Nanobody mutations against a HEAT repeat protein

The target is a PBS lyase HEAT domain repeat-containing protein from Methanomicrobiales.

Target sequence: MATLDDIDTLRDDRDIDGLIRALDDTDEHVRAQAALSLGTIADPKAREPLDRMRNEDPSPSAREAAGTAYKWLVGRLQEVEVSRRPGTPPNR

Starting nanobody, numbered sequentially along the chain: QLQLQESGPGLVKPSETLSLTCTVSGGISLSLLDRWSWIRQPPGKGLEWIGHIFAAGVAFYNPSLKNRVTISVDTSKNQFSLKLSSVTAADTAVYYCARGGSSGTDFASRGQGTLVTVSS

All structures and outcomes here are computed predictions, not measurements, and real binding may differ.

1. Q: What happens on mutating the nanobody's Val58 to Ile and Gly100 to Ala? A: Val58, in CDR2, rests against target Glu64 and Ala65, while Gly100, in CDR3, makes no lasting contact. The pair is predicted to improve binding, so this design becomes the parent sequence for further mutations. Ile58 also reaches target Leu36 and Ser61, and binder His52 and Ser102 gain contacts. The larger side chain at 58 may fit the helical surface better, though neither mutation is tested alone.

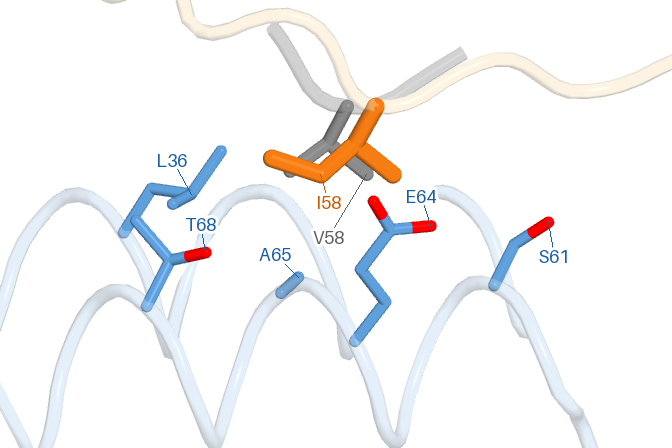
Val58 to Ile, with the old side chain gray, the new one orange, and target residues including Leu36, Ser61 and Glu64 blue. Only one of the repeated predictions is pictured each time, with dashes for its possible hydrogen bonds; the discussion ignores those that don't recur across predictions.

2. Q: What does Phe54 to Tyr do? A: This CDR2 ring lies against target Ala32, Gln33 and Leu36. The mutation is predicted to improve binding greatly and is carried forward. Tyr54 and the backbone of binder Leu33 both gain hydrogen bonds to target Gln33, although the ring leaves Ala32 and binder His52 and Ser102 lose their recent contacts. The added hydroxyl probably gives the glutamine a polar partner while preserving aromatic packing.

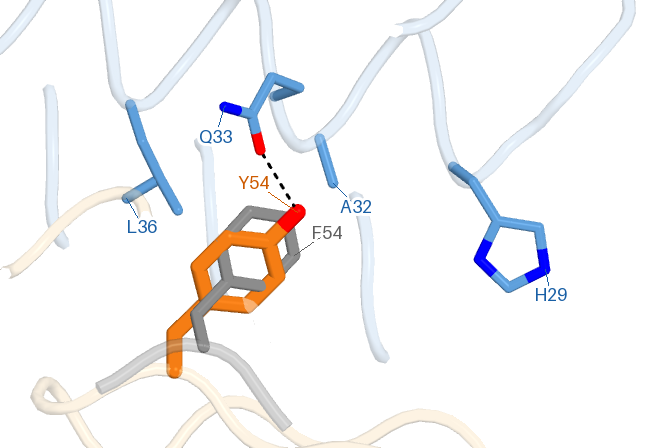
Phe54 to Tyr, beside target His29, Ala32, Gln33 and Leu36.

3. Q: How about Leu30 to Asp with Asp106 to Ser? A: These residues, in CDR1 and CDR3 respectively, have no steady partner on the target. Predicted binding is essentially unchanged, and the parent sequence stays. Neither replacement engages the target, which may be why moving the charge matters little.

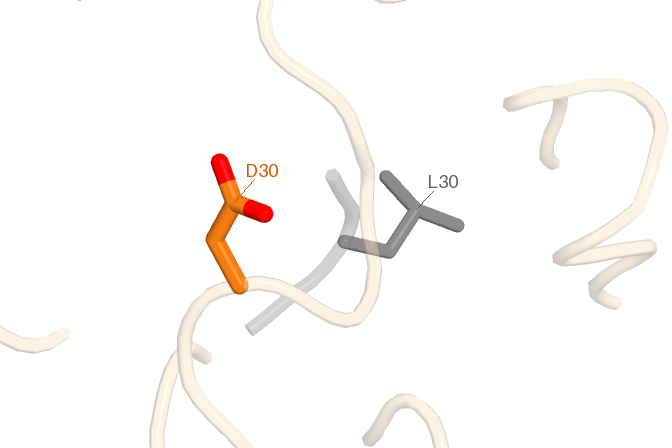
Leu30 to Asp, with the old binder overlaid on the new pose and no target residue nearby.

4. Q: What follows from Leu33 to Tyr and Tyr54 to Met? A: Leu33, in CDR1, nestles against target Arg11, Leu36, Ser37 and Thr40, and both its backbone and Tyr54 hydrogen-bond to target Gln33. This design is predicted to impair binding severely and is dropped. Tyr33 hydrogen-bonds to Thr40 but loses Leu36 and Ser37, and Met54 keeps only its packing. Neither position now bonds to Gln33, a plausible cost that new contacts elsewhere do not offset.

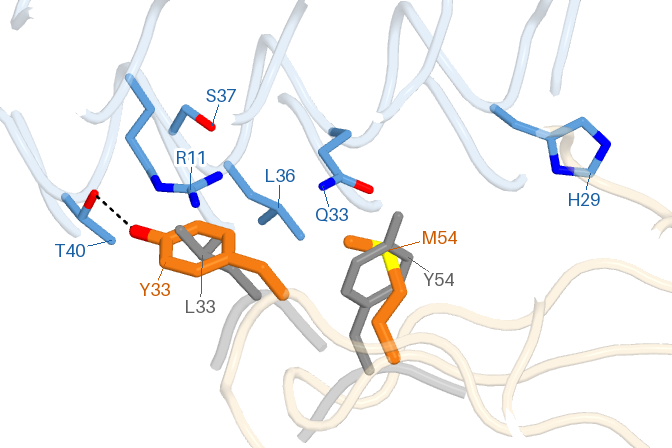
Leu33 to Tyr and Tyr54 to Met, near target Arg11, Gln33, Leu36 and Thr40.

5. Q: What about Tyr54 to Arg, Ile58 to Glu and Ser102 to Thr? A: Tyr54 contacts target Gln33 and Leu36, Ile58 covers Ser61, Glu64 and Ala65, and Ser102 in CDR3 grazes Asp5, Asp8 and Arg11. Together the mutations are predicted to impair binding sharply and are discarded. No reliable pose emerges. Losing the ring and placing an acid near target Glu64 are possible causes.

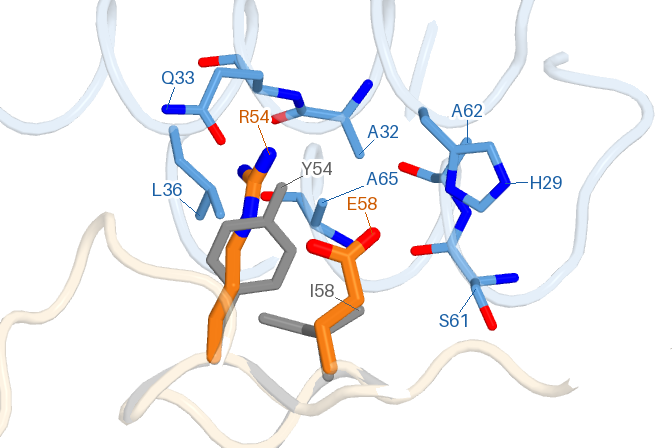
Ile58 to Glu and Tyr54 to Arg, overlaid on the earlier pose near target Gln33, Leu36 and Ser61.

6. Q: How does Arg35 to Gln fare? A: In the parent sequence, this CDR1 arginine leans on target Leu4. The mutation alone is predicted to impair binding greatly, so arginine stays. Gln35 hydrogen-bonds to target Gln33 but leaves Leu4, while binder Leu33 loses its hold on Gln33 and Ser37. Arginine's reach probably matters, and perhaps its charge, since it forms a salt bridge with target Asp8 in the starting design.

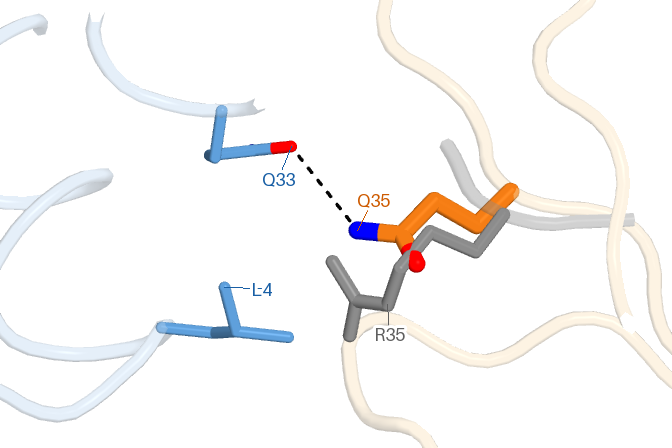
Arg35 to Gln, with target Leu4 and Gln33.

7. Q: What does Leu30 to Asp do alone? A: Leu30 makes no persistent target contact. The mutation is predicted to leave binding about the same and is not kept. Asp30 finds no partner either, consistent with a position outside the interface.

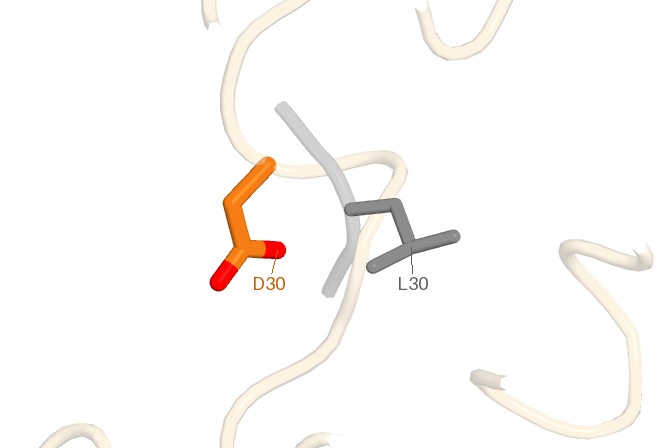
Leu30 to Asp, with the old binder superposed on the new pose and no target residue in range.

8. Q: And Ala100 to Leu? A: Ala100 has no stable contact with the target. Expected binding hardly shifts, and alanine remains. Leucine also fails to engage, so the extra hydrophobic bulk apparently has no target surface to cover.

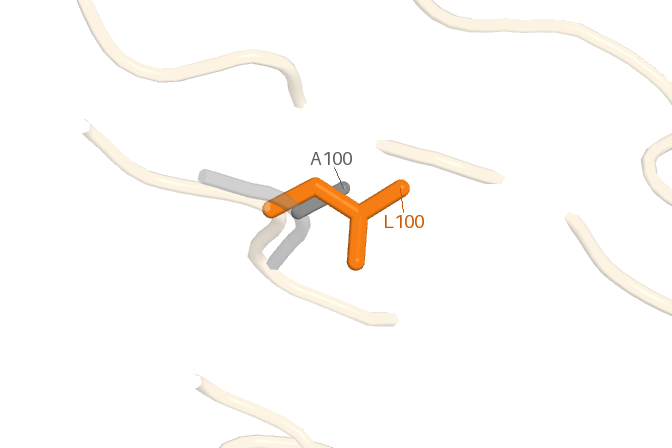
Ala100 to Leu, with no target residue close enough to draw.

9. Q: What comes of Leu32 to Pro, Leu33 to Thr and Phe60 to Tyr? A: Leu32 in CDR1 touches target Trp72, Leu33 sits among Arg11, Leu36, Ser37 and Thr40, and Phe60 in CDR2 meets Glu28, His29, Ala32 and Ser61. The combination is predicted to impair binding and is set aside. Pro32 reaches target Thr40, and Thr33 and Tyr60 add hydrogen bonds to target Arg11 and Ser61 respectively. However, Thr33 loses Ser37 and Thr40, and Ser61 parts from binder Ile58 and the Ala59 backbone. These losses may outweigh the new bonds.

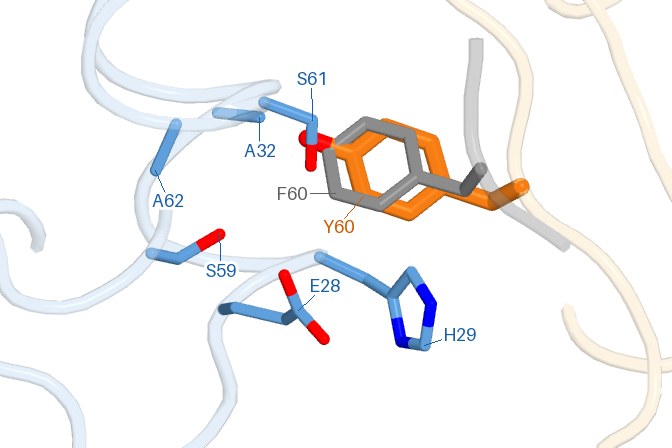
Phe60 to Tyr, among target Glu28, His29, Ala32 and Ser61.

10. Q: What about Ser31 to Gly, Leu32 to Pro and Thr105 to Ile? A: Leu32 lies on target Trp72, whereas Ser31 in CDR1 and Thr105 in CDR3 lack steady contacts. This design is predicted to improve binding and becomes the parent sequence. Pro32 still meets Trp72 and the other two remain unengaged, so their contacts do not explain the gain. Glycine and proline might favor a suitable loop shape, but no mutation is isolated.

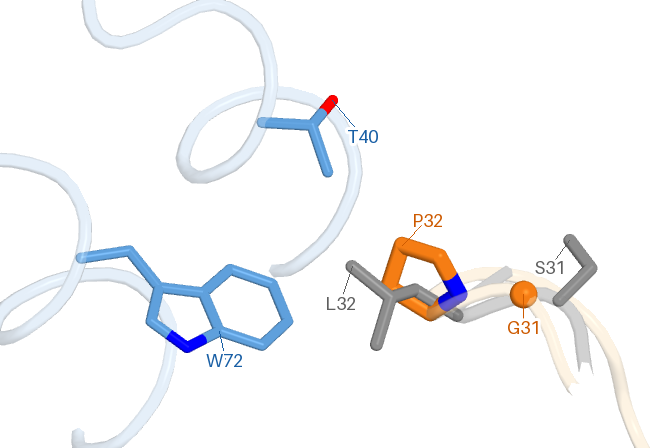
Leu32 to Pro and Ser31 to Gly, near target Thr40 and Trp72.

11. Q: How do Phe60 to Tyr and Ser102 to Thr fare? A: Phe60 packs against target Glu28, His29, Ala32 and Ser61, and Ser102 now hydrogen-bonds to Asp5. The pair is predicted to impair binding heavily and is not retained. The nanobody cannot be placed with confidence. An extra hydroxyl or methyl group could crowd a close fit at either site.

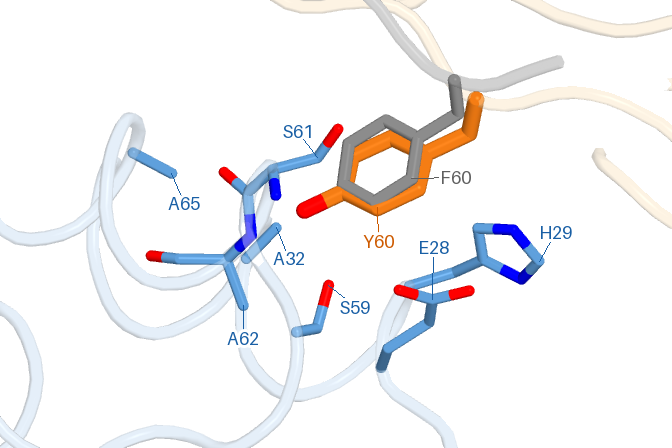
Phe60 to Tyr, with target Glu28, His29, Ser61 and Ala65.

12. Q: What happens with Ile28 to Ser, Ser29 to Ile and Ala108 to Asp? A: Neither the CDR1 pair nor Ala108 in CDR3 consistently touches the target. Binding is predicted to stay much the same, and the parent sequence stands. The replacements also make no lasting contacts, which probably explains the tolerance.

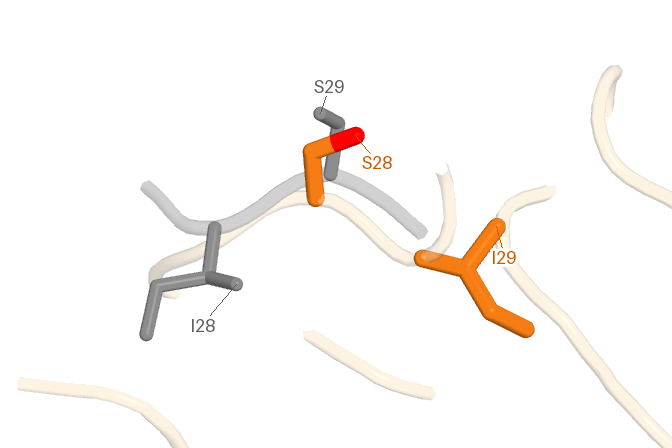
Ile28 to Ser and Ser29 to Ile, with the old binder on the new pose and no target residue nearby.

13. Q: What does Leu30 to Ser do? A: Leu30 still has no regular target partner. The mutation is predicted to impair binding, so leucine stays. Ser30 makes no contact itself, but binder Arg35 loses the hydrogen bond to target Gln33 that it has in this parent sequence. An indirect effect on the altered CDR1 is possible but uncertain, since aspartate is tolerated here in an earlier parent.

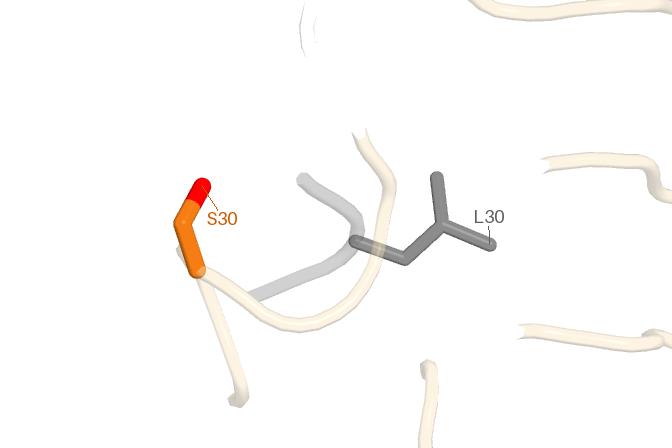
Leu30 to Ser, with the old binder on the new pose and no target residue in range.

14. Q: How about Tyr54 to Arg, Gly57 to Ser and Ser102 to Tyr? A: Tyr54 hydrogen-bonds to target Gln33 and Ser102 to target Asp5, while Gly57 in CDR2 just brushes Glu64. Predicted to impair binding greatly, the design is dropped. It has no dependable pose, so disruption of those bonds is only a possible explanation.

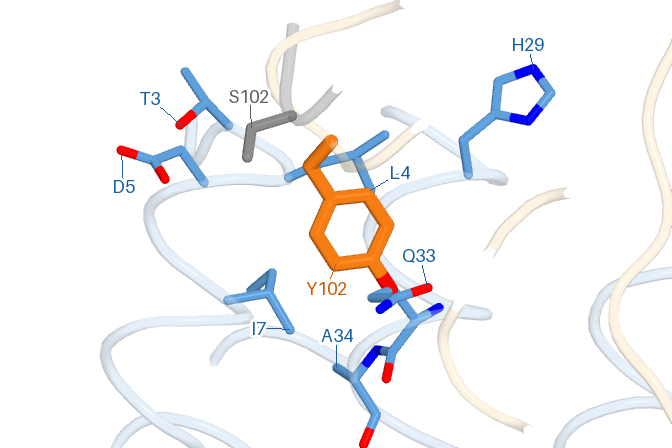
Ser102 to Tyr, overlaid on the earlier pose near target Leu4, Asp5 and Gln33.

15. Q: What follows from Tyr54 to Leu and Phe60 to Leu? A: The first ring contacts target Gln33 and Leu36, the second Glu28, His29, Ala32 and Ser61. These mutations are predicted to impair binding severely, and both rings are kept. No convincing complex is modelled. Leucine is hydrophobic but probably cannot replace the broad aromatic faces or the tyrosine hydroxyl.

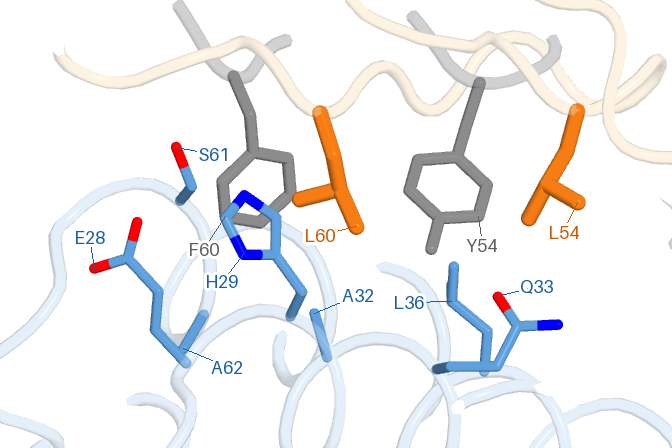
Phe60 to Leu and Tyr54 to Leu, beside target His29, Gln33, Leu36 and Ser61.

16. Q: What about Leu33 to Ile, Tyr54 to Glu and Ala59 to Ser? A: Leu33 and Tyr54 share target Gln33 and Leu36, and the backbone of Ala59 in CDR2 bonds to target Ser61. The set is predicted to impair binding sharply and is discarded. Its pose is uncertain, though a charged glutamate would seem poorly suited to covering Leu36.

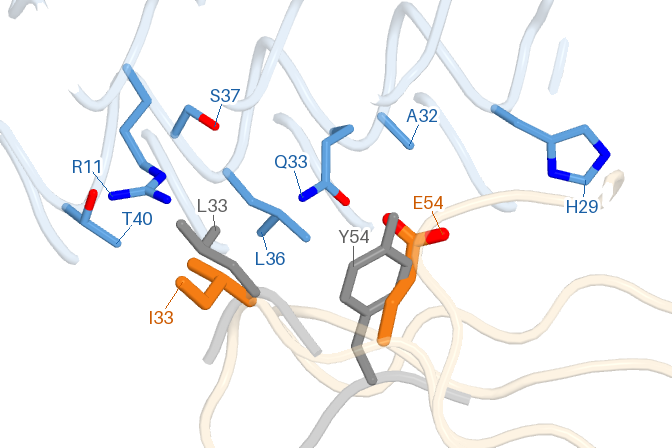
Leu33 to Ile and Tyr54 to Glu, overlaid on the earlier pose near target Gln33, Leu36 and Thr40.

17. Q: What comes of Leu33 to Arg, His52 to Ser and Tyr54 to Trp? A: Leu33 touches target Arg11 and, like Tyr54, Gln33 and Leu36, while His52 in CDR2 skims target His29. This design is predicted to impair binding greatly and is not adopted. No trustworthy pose shows why, but arginine might repel target Arg11, and tryptophan might be too bulky.

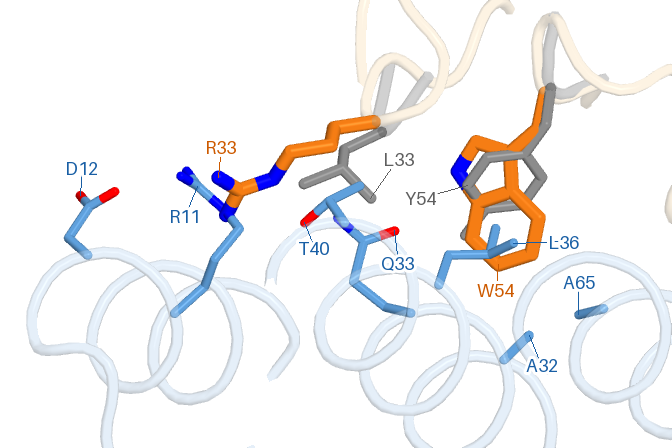
Leu33 to Arg and Tyr54 to Trp, overlaid on the earlier pose near target Arg11, Gln33 and Leu36.

The best overall is design 10, with a confidently modelled interface and far better predicted binding than the start. It carries Ser31 to Gly, Leu32 to Pro, Phe54 to Tyr, Val58 to Ile, Gly100 to Ala and Thr105 to Ile.

Final sequence: QLQLQESGPGLVKPSETLSLTCTVSGGISLGPLDRWSWIRQPPGKGLEWIGHIYAAGIAFYNPSLKNRVTISVDTSKNQFSLKLSSVTAADTAVYYCARAGSSGIDFASRGQGTLVTVSS

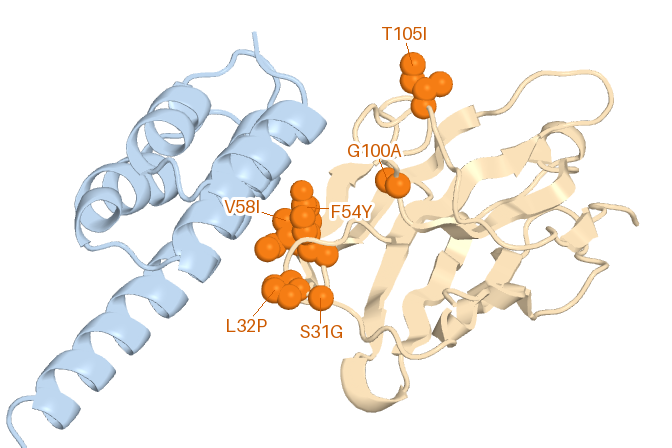
The final complex, with the target pale blue, the binder pale orange and the mutated side chains as orange spheres.

The predictions favor hydrophobic packing on the target's helices, combined with hydrogen bonds to its Gln33. The clearest preferences are tyrosine at binder position 54, serving target Gln33 and Leu36, and a long arginine at 35, reaching target Leu4. Around them, the favored design has leucine at 33 against target Leu36 and Thr40, proline at 32 on Trp72, isoleucine at 58 over Ala65, and phenylalanine at 60 beside His29, which framework Trp49 also touches. The binder's Ala59 backbone and small polar Ser102 bond to target Ser61 and Asp5 respectively.

The predictions argue against glutamine at 35, serine at 30, and replacing Leu33, Tyr54, Phe60 or Ser102, although those four are only replaced alongside other mutations. They also discourage gaining a hydrogen bond at the expense of existing packing and backbone bonds.